# Editing a nanobody against holo-[acyl-carrier-protein] synthase

The target, holo-[acyl-carrier-protein] synthase from Bacillota: MKIFVGTDLIEIERIKKSCQSRRFCERVYSEKELTLFSQKKNPYESMAANWAAKESFAKALGTGVEGFALNEVSCLRDEFGCPYLELTGNALLAAENRRLTFAVSLSHIKDIASAVVIAYEKEDKNG

The starting nanobody: EVQLVESGGGLVQAGGSLRLSCVASGIEQLPPVMAWYRQPPGNERDWVATILGSVTTYADSVKGRFTVSRDNAKNTLYLQMNSLEPEDTATYYCWDPFEQIWGQGTLVTVSS

Predicted structure:
Amino acid sequence: MKIFVGTDLIEIERIKKSCQSRRFCERVYSEKELTLFSQKKNPYESMAANWAAKESFAKALGTGVEGFALNEVSCLRDEFGCPYLELTGNALLAAENRRLTFAVSLSHIKDIASAVVIAYEKEDKNG
Amino acid sequence: EVQLVESGGGLVQAGGSLRLSCVASGIEQLPPVMAWYRQPPGNERDWVATILGSVTTYADSVKGRFTVSRDNAKNTLYLQMNSLEPEDTATYYCWDPFEQIWGQGTLVTVSS
Repeated sequence: MKIFVGTDLIEIERIKKSCQSRRFCERVYSEKELTLFSQKKNPYESMAANWAAKESFAKALGTGVEGFALNEVSCLRDEFGCPYLELTGNALLAAENRRLTFAVSLSHIKDIASAVVIAYEKEDKNG
Repeated sequence: EVQLVESGGGLVQAGGSLRLSCVASGIEQLPPVMAWYRQPPGNERDWVATILGSVTTYADSVKGRFTVSRDNAKNTLYLQMNSLEPEDTATYYCWDPFEQIWGQGTLVTVSS
């Protein structure tokens, strides 16, 4: 099984400042992500972690962010608070064309947020 | 110095409406993320509503009755409260997560 890895670190303050632009927020984050952040008293840690997740996704694909918009890669939380990726548009097409499944982990300490994305080939049902 | 001042609270009968205002001073424009919280008597502050750019979200207990909005020209955040119930009685605060500051609060009392 082939495995691809992307990781990224970002200063939370950089994202906090960038997110003072409404245009930046809406270009980078999906509505589902903005809804997630809106429910947090201090949203900027999660916003920075999610930005790092998108960069890590692009690195795992090996394309950078070319060919898809960042808001096509949503980093959401399941009922247990665990992060997962939801893809739309060109990001989804790229993943499907390469038959890739993704896992994501997020972390932050003090002023830094990080993400790791692991991409791996989908399991075939027919041997 | 950034300051937030809430107003518009008061006594209202159940079923009534109020509009709260939160005016920001010491800042050139409201940040894209602003929120309303409320503190019922003897309880902790509970989240009510958030505006984040064009997205608005609400606690389940107020969905369909409350509307958050903003007027950037006046540096003012609003909370329109309709169909008020006695359970809505609380001191209402606006919250600015960028500056990490609260307003002083405005008391809303809903009588049955």

The site is a mostly helical surface that includes the target's K40 to N42 loop. The nanobody's CDR2 lies against target E26 and L34 to S38, its framework meets Q39 and K41, CDR1 touches Q20, and CDR3 reaches K16, Q20 and K41 to Y44. Numbering is sequential along each chain, with no antibody scheme.

All structures and binding changes here are computed, not measured. Each variant is built on the best design so far, and edited positions are always the binder's.

## T50Q/V55M

Given T50Q/V55M, the binder is expected to bind much worse. In CDR2, T50 packs on target S38 and hydrogen-bonds to its backbone, while V55 rests on target L34. Both replacements are longer and may not fit, but the variant has no reliable pose to check.

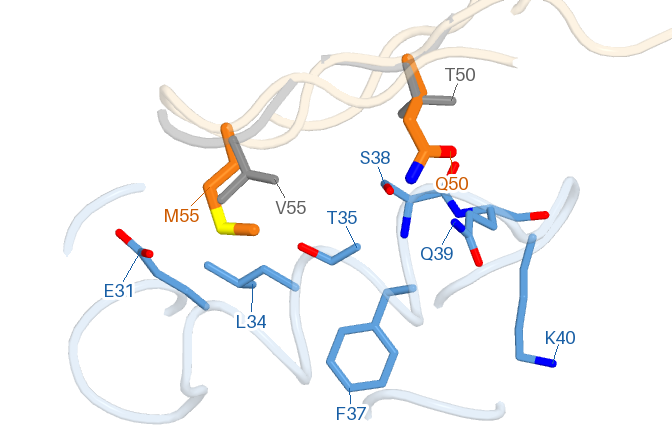
T50Q/V55M laid onto the earlier pose near target L34 and S38, with old side chains gray, new ones orange and target residues blue. Only one of the repeated predictions is pictured each time, with dashes for its possible hydrogen bonds; some don't hold up in repeat predictions, and the text doesn't count them.

## S54D/F98L

Relative to the starting design, S54D/F98L greatly weakens the predicted association. S54 in CDR2 hydrogen-bonds to target E26, and F98 in CDR3 packs on target K16, Q20 and Y44. No dependable pose emerges. An aspartate could repel E26 and leucine lacks the flat ring, so either edit could be responsible.

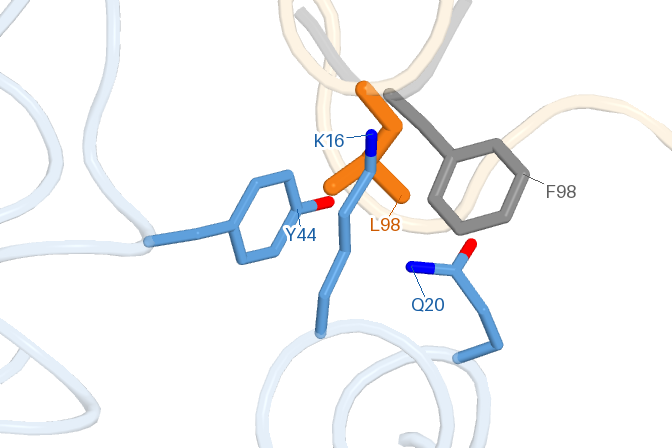
F98L laid onto the earlier pose, beside target K16, Q20 and Y44.

## T57S/F98Y

Predicted binding under T57S/F98Y is improved, and both edits carry forward. In CDR2, S57 keeps threonine's hydrogen bond to target S38 but gives up the packing on T35 and S38. Y98 keeps phenylalanine's packing and its backbone hydrogen bond to target K16. A hydroxyl may suit these partly polar surroundings, though no new contact explains the gain.

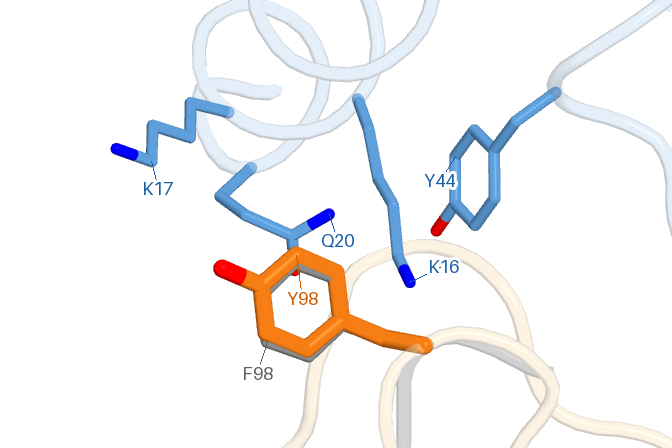
F98Y among target K16, K17, Q20 and Y44.

## T50Q/S57N

T50Q/S57N seems to hurt modelled binding badly. It replaces the small hydroxyl residues that hydrogen-bond to target S38 with larger amides, and the complex cannot be placed with confidence. T50Q has now appeared with different partners in large losses, which suggests limited room at position 50 without proving it.

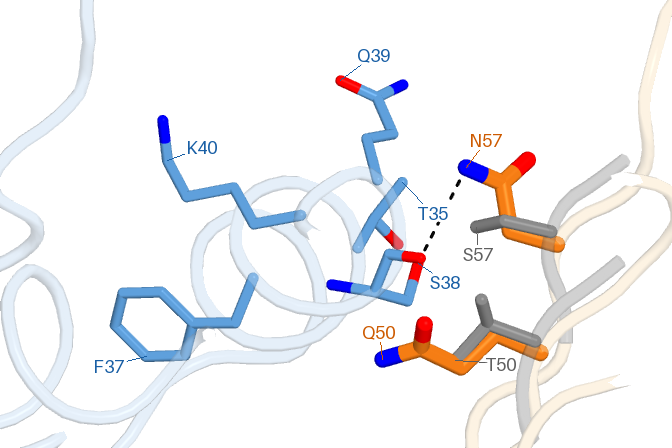
T50Q/S57N near target T35, S38 and Q39.

## V33I/S57T

V33I/S57T, compared with the best design so far, is predicted to roughly preserve affinity, and is not kept. V33 in CDR1 only grazes target P43 and Y44, whereas isoleucine packs on both and reaches M47. T57 regains its packing on target T35 and S38, while binder L52 loses contact with target F37. The added packing brings no net benefit.

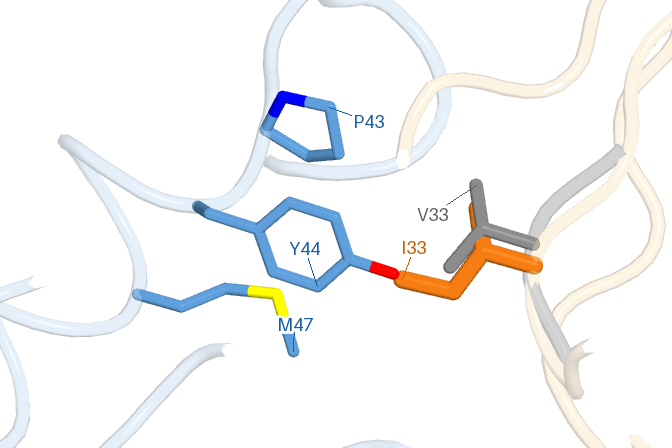
V33I beside target P43, Y44 and M47.

## W95Q/Q100Y

For the binder carrying W95Q/Q100Y, predicted association is strongly disfavored. In CDR3, W95 packs on target K41 and hydrogen-bonds to its backbone, and Q100 hydrogen-bonds to target N42. The variant has no trustworthy pose. Losing the indole, a good surface for lysine's long side chain, is a plausible cause, though Q100Y may contribute.

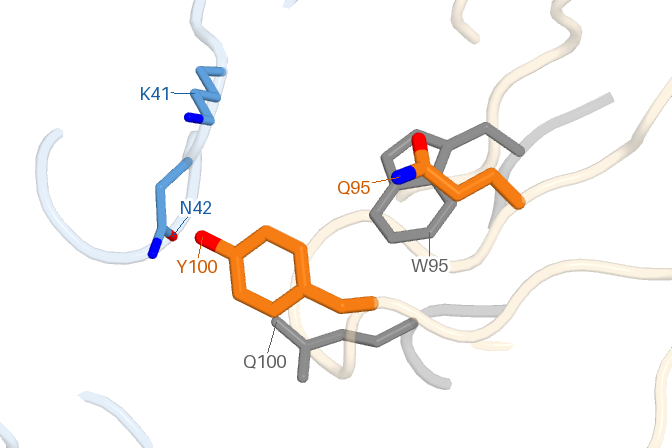
W95Q/Q100Y beside target K41 and N42.

## S54R/Q100K

With S54R/Q100K, the binder is predicted to bind better, and this becomes the best design so far. Where serine only hydrogen-bonded to target E26, R54 packs on it, bonds to it through the binder backbone and forms a salt bridge with target E31. Binder P32 also picks up target R22. K100 gives up the hydrogen bond to target N42 and only brushes it. Arginine meeting an acidic patch is the likelier source of the gain, although the edits are not tested separately.

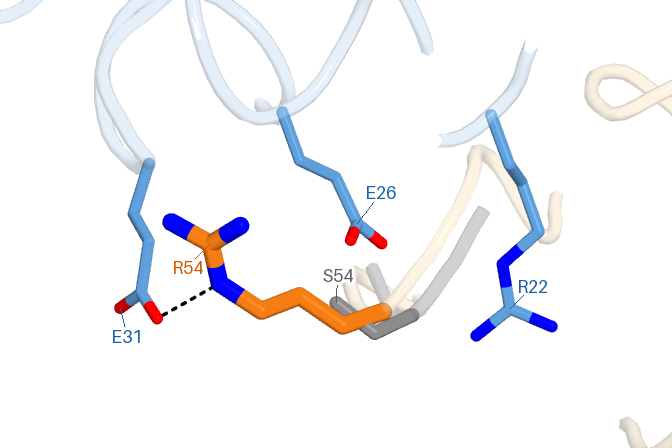
S54R near target R22, E26 and E31.

## V33I/Y98Q

Relative to the best design so far, V33I/Y98Q weakens the predicted association. I33 again packs on target P43, Y44 and M47. Q98 holds on to Y44 but loses the contacts with target K16 and Q20, and binder P32 and V55 slip off target R22 and T35, respectively. Since V33I was tolerated earlier, the missing ring is the likelier cause.

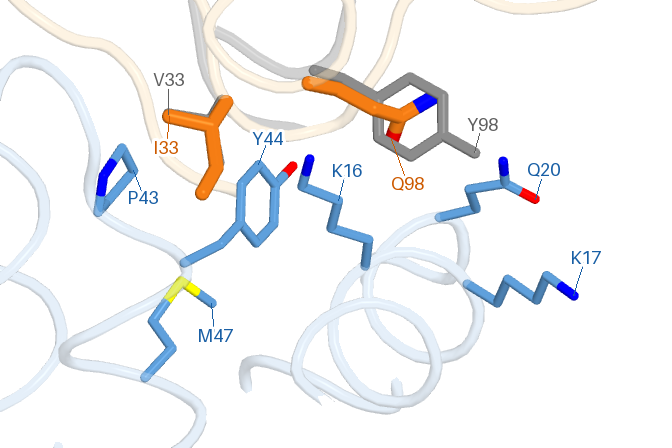
V33I/Y98Q with target K16, Q20, P43, Y44 and M47.

## P32G/Y98R

Modelled binding under P32G/Y98R is severely impaired. P32 in CDR1 had packed on target Q20 and R22, and glycine removes that surface while loosening the loop. Arginine replaces the ring at 98 with a positive charge near target K16. Both explanations are tentative because no clear pose is found.

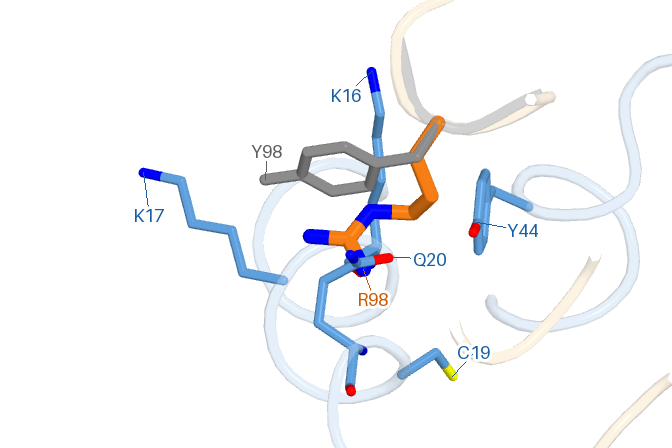
Y98R laid onto the earlier pose, near target K16, K17, Q20 and Y44.

## V33P/Y98A

V33P/Y98A seems to hurt predicted binding greatly, leaving no credible pose. Alanine cannot span target K16, Q20 and Y44 as tyrosine does. V33 has little contact to lose, but proline removes a backbone NH and could distort the end of CDR1.

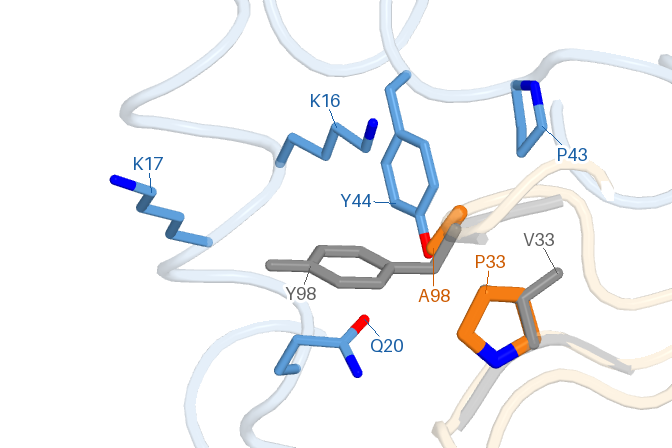
V33P/Y98A laid onto the earlier pose, near target K16, Q20, P43 and Y44.

## V55W/Y98E

V55W/Y98E, compared with the best design so far, is predicted to reduce affinity sharply. V55 sits against target L34 and T35, where tryptophan may be too bulky. Glutamate at 98 might seem a match for target K16, but it sacrifices the aromatic packing. With the pose uncertain, the two effects cannot be separated.

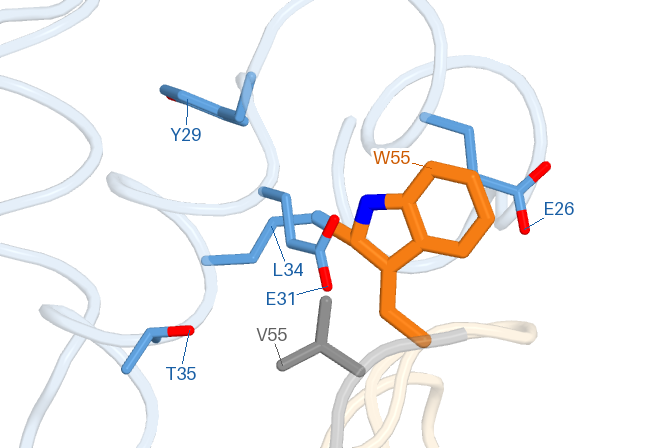
V55W near target E31, L34 and T35.

## E28T/P32N

For the binder carrying E28T/P32N, predicted association is favored over the best design so far, and both CDR1 edits are kept. Position 28 has no steady target contact before or after. Proline packed on target Q20 and R22, while N32 packs on Q20, hydrogen-bonds to the target's C19 backbone and bonds to Q20 through its own backbone. Asparagine offers hydrogen-bond donors that proline lacks, which may explain the gain even as binder R54 loses its packing on target E26.

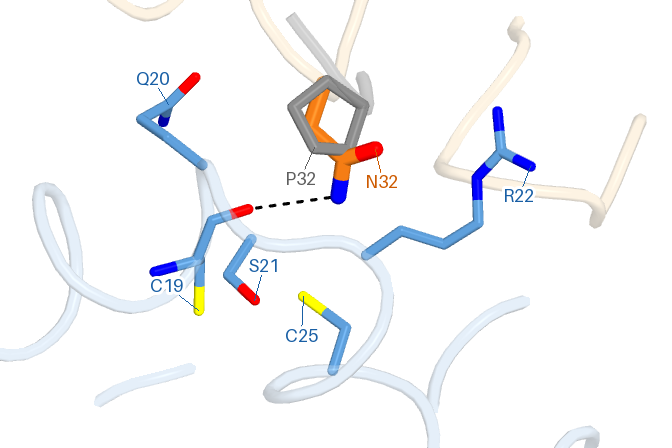
P32N beside target C19, Q20 and R22.

## N32L/V33I

Given N32L/V33I, the binder is expected to bind about as well as before, so neither edit is kept. L32 loses the hydrogen bond to target C19, retains the backbone bond to Q20 and packs on Q20, R22 and C25. I33 extends valine's contact with target Y44 to P43 and M47. Added packing may be making up for the lost polar contact.

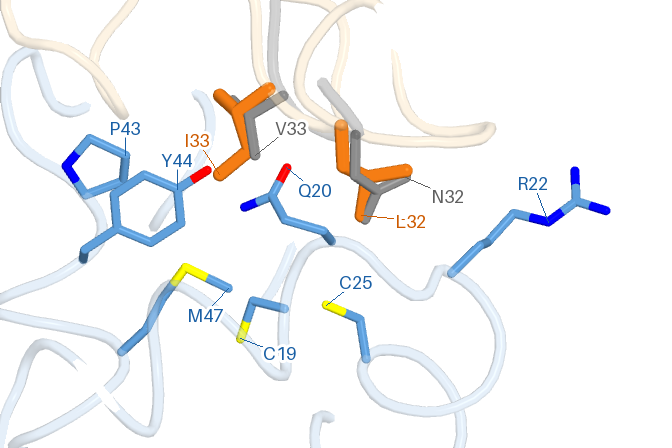
N32L/V33I with target C19, Q20, R22, C25, P43, Y44 and M47.

## N32M/S57L

Relative to the best design so far, N32M/S57L greatly weakens the predicted association. M32 packs on target Q20, S21 and R22 but makes none of asparagine's hydrogen bonds. L57 trades the hydrogen bond to target S38 for packing on T35, S38 and Q39. The binder's framework residues Y37 and W47 also lose target K41 and Q39, respectively, so the bulkier leucine may be propping the surfaces apart.

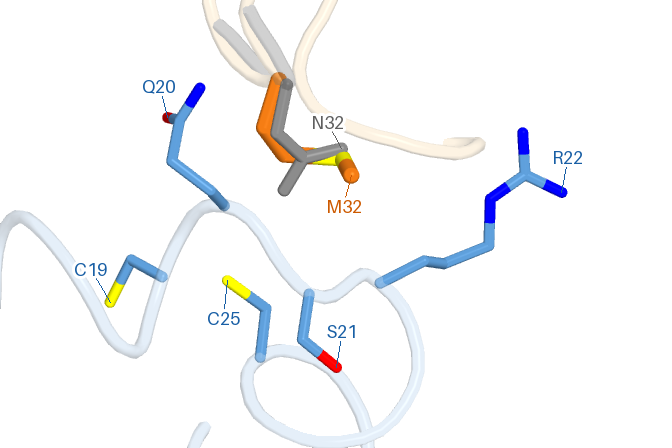
N32M beside target Q20, S21 and R22.

## N32I/Y98G

Predicted binding under N32I/Y98G is impaired. I32 packs on target C19, R22 and Y44 and keeps the backbone bond to Q20, but loses the bond to C19. G98 retains only its backbone bond to target K16, and binder V33 gains target P43. The lost ring probably matters, though the contacts do not explain why this variant suffers less than several with larger residues at 98.

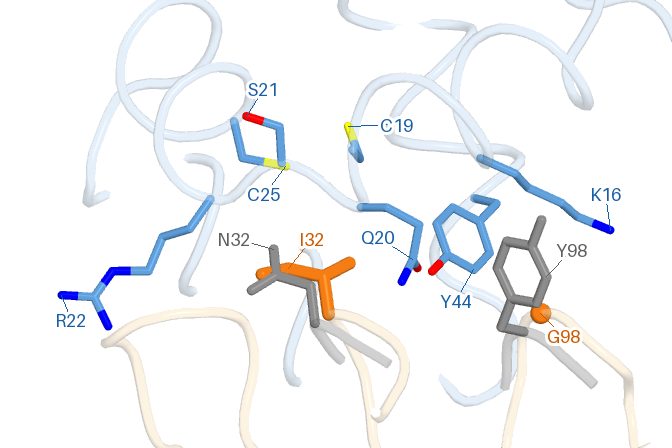
N32I/Y98G with target K16, C19, Q20, R22 and Y44.

## V33I/K100E

V33I/K100E seems to matter little for modelled binding, and is not carried forward. I33 once more packs on target P43, Y44 and M47, while E100, like the lysine, only skims target N42. Tolerance of this charge reversal suggests that position 100 contributes little, and that R54 drove the earlier gain.

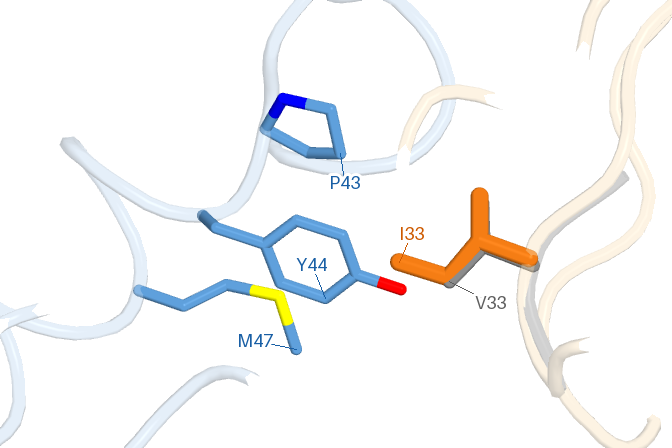
V33I against target P43, Y44 and M47.

## V33L/Y98N

V33L/Y98N, compared with the best design so far, is predicted to cut affinity substantially. L33 adds target P43 to its Y44 contact. N98 keeps the backbone bond to target K16 and packing on Y44, but no longer packs on K16 or Q20. Binder N32 and P97 gain target R22 and Y44, respectively, while S57 loses its bond to target S38. The result again fits a preference for a ring at 98, though leucine may share the blame.

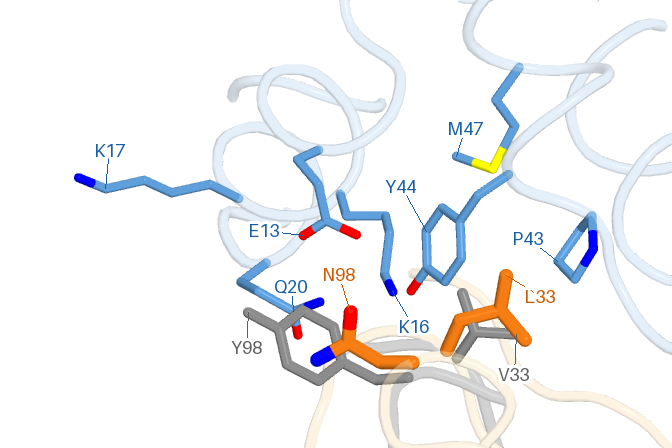
V33L/Y98N with target K16, Q20, P43 and Y44.

## V55N/P97L

For the binder carrying V55N/P97L, predicted association is heavily disfavored. N55 swaps packing on target L34 for a hydrogen bond to E31, and L97 in CDR3 adds target F37 to proline's contact with P43. The pose shifts: binder Y37 bonds to the target backbone at S38 and K40, and binder E44 forms a salt bridge with target K41. These apparently fail to compensate for N32 losing its C19 bond and Q20 packing, and T50 losing its bond to S38.

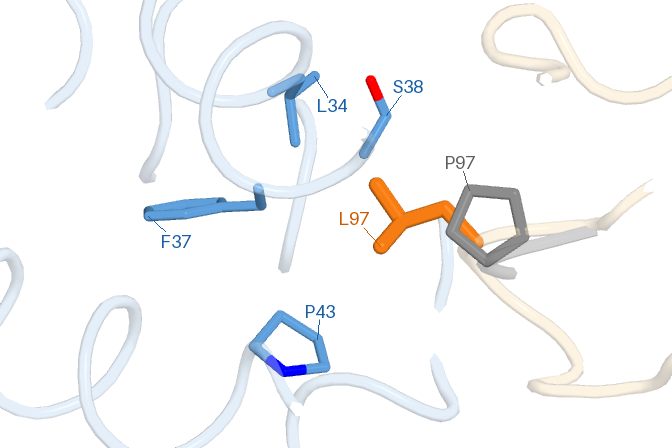
P97L near target F37 and P43, with the old binder laid onto the new pose.

## What this target wants from a binder

The best design overall carries E28T/P32N/S54R/T57S/F98Y/Q100K. It is predicted to bind far better than the start, with a confidently modelled interface.

Its sequence: EVQLVESGGGLVQAGGSLRLSCVASGITQLPNVMAWYRQPPGNERDWVATILGRVTSYADSVKGRFTVSRDNAKNTLYLQMNSLEPEDTATYYCWDPYEKIWGQGTLVTVSS

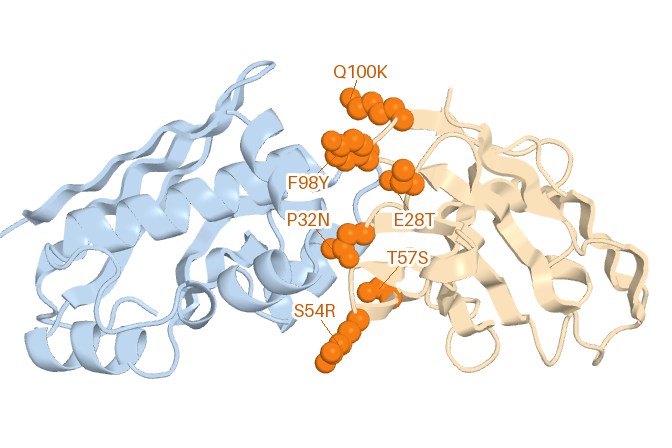
The final complex, with the target pale blue, the binder pale orange and side chains that differ from the start as orange spheres.

The predictions favor an aromatic ring at binder position 98, lying across target K16, Q20 and Y44. Every variant without one fares worse, although each also carries another edit. At 32, they favor asparagine hydrogen-bonding to target C19 and Q20, with leucine comparable alongside I33.

In CDR2, they favor small hydroxyl residues at 50 and 57 facing target S38, and compact hydrophobic packing from L52 and V55 on target L34. Arginine suits position 54, though its partner varies: in the final model it forms a salt bridge with target E26 and packs on R22 despite their like charge.

The retained interface also has binder W95, Y37 and W102 against target K41, W47 on target Q39 and P97 on target P43, though the framework positions are never varied. Position 33 accepts valine or isoleucine, and 100 appears to accept either charge.

The predictions argue against removing the rings at 95 or 98, crowding target S38, or changing V55 and P97 together. Extra contacts are no guide by themselves, especially when they displace the hydrogen bonds and framework packing already in place.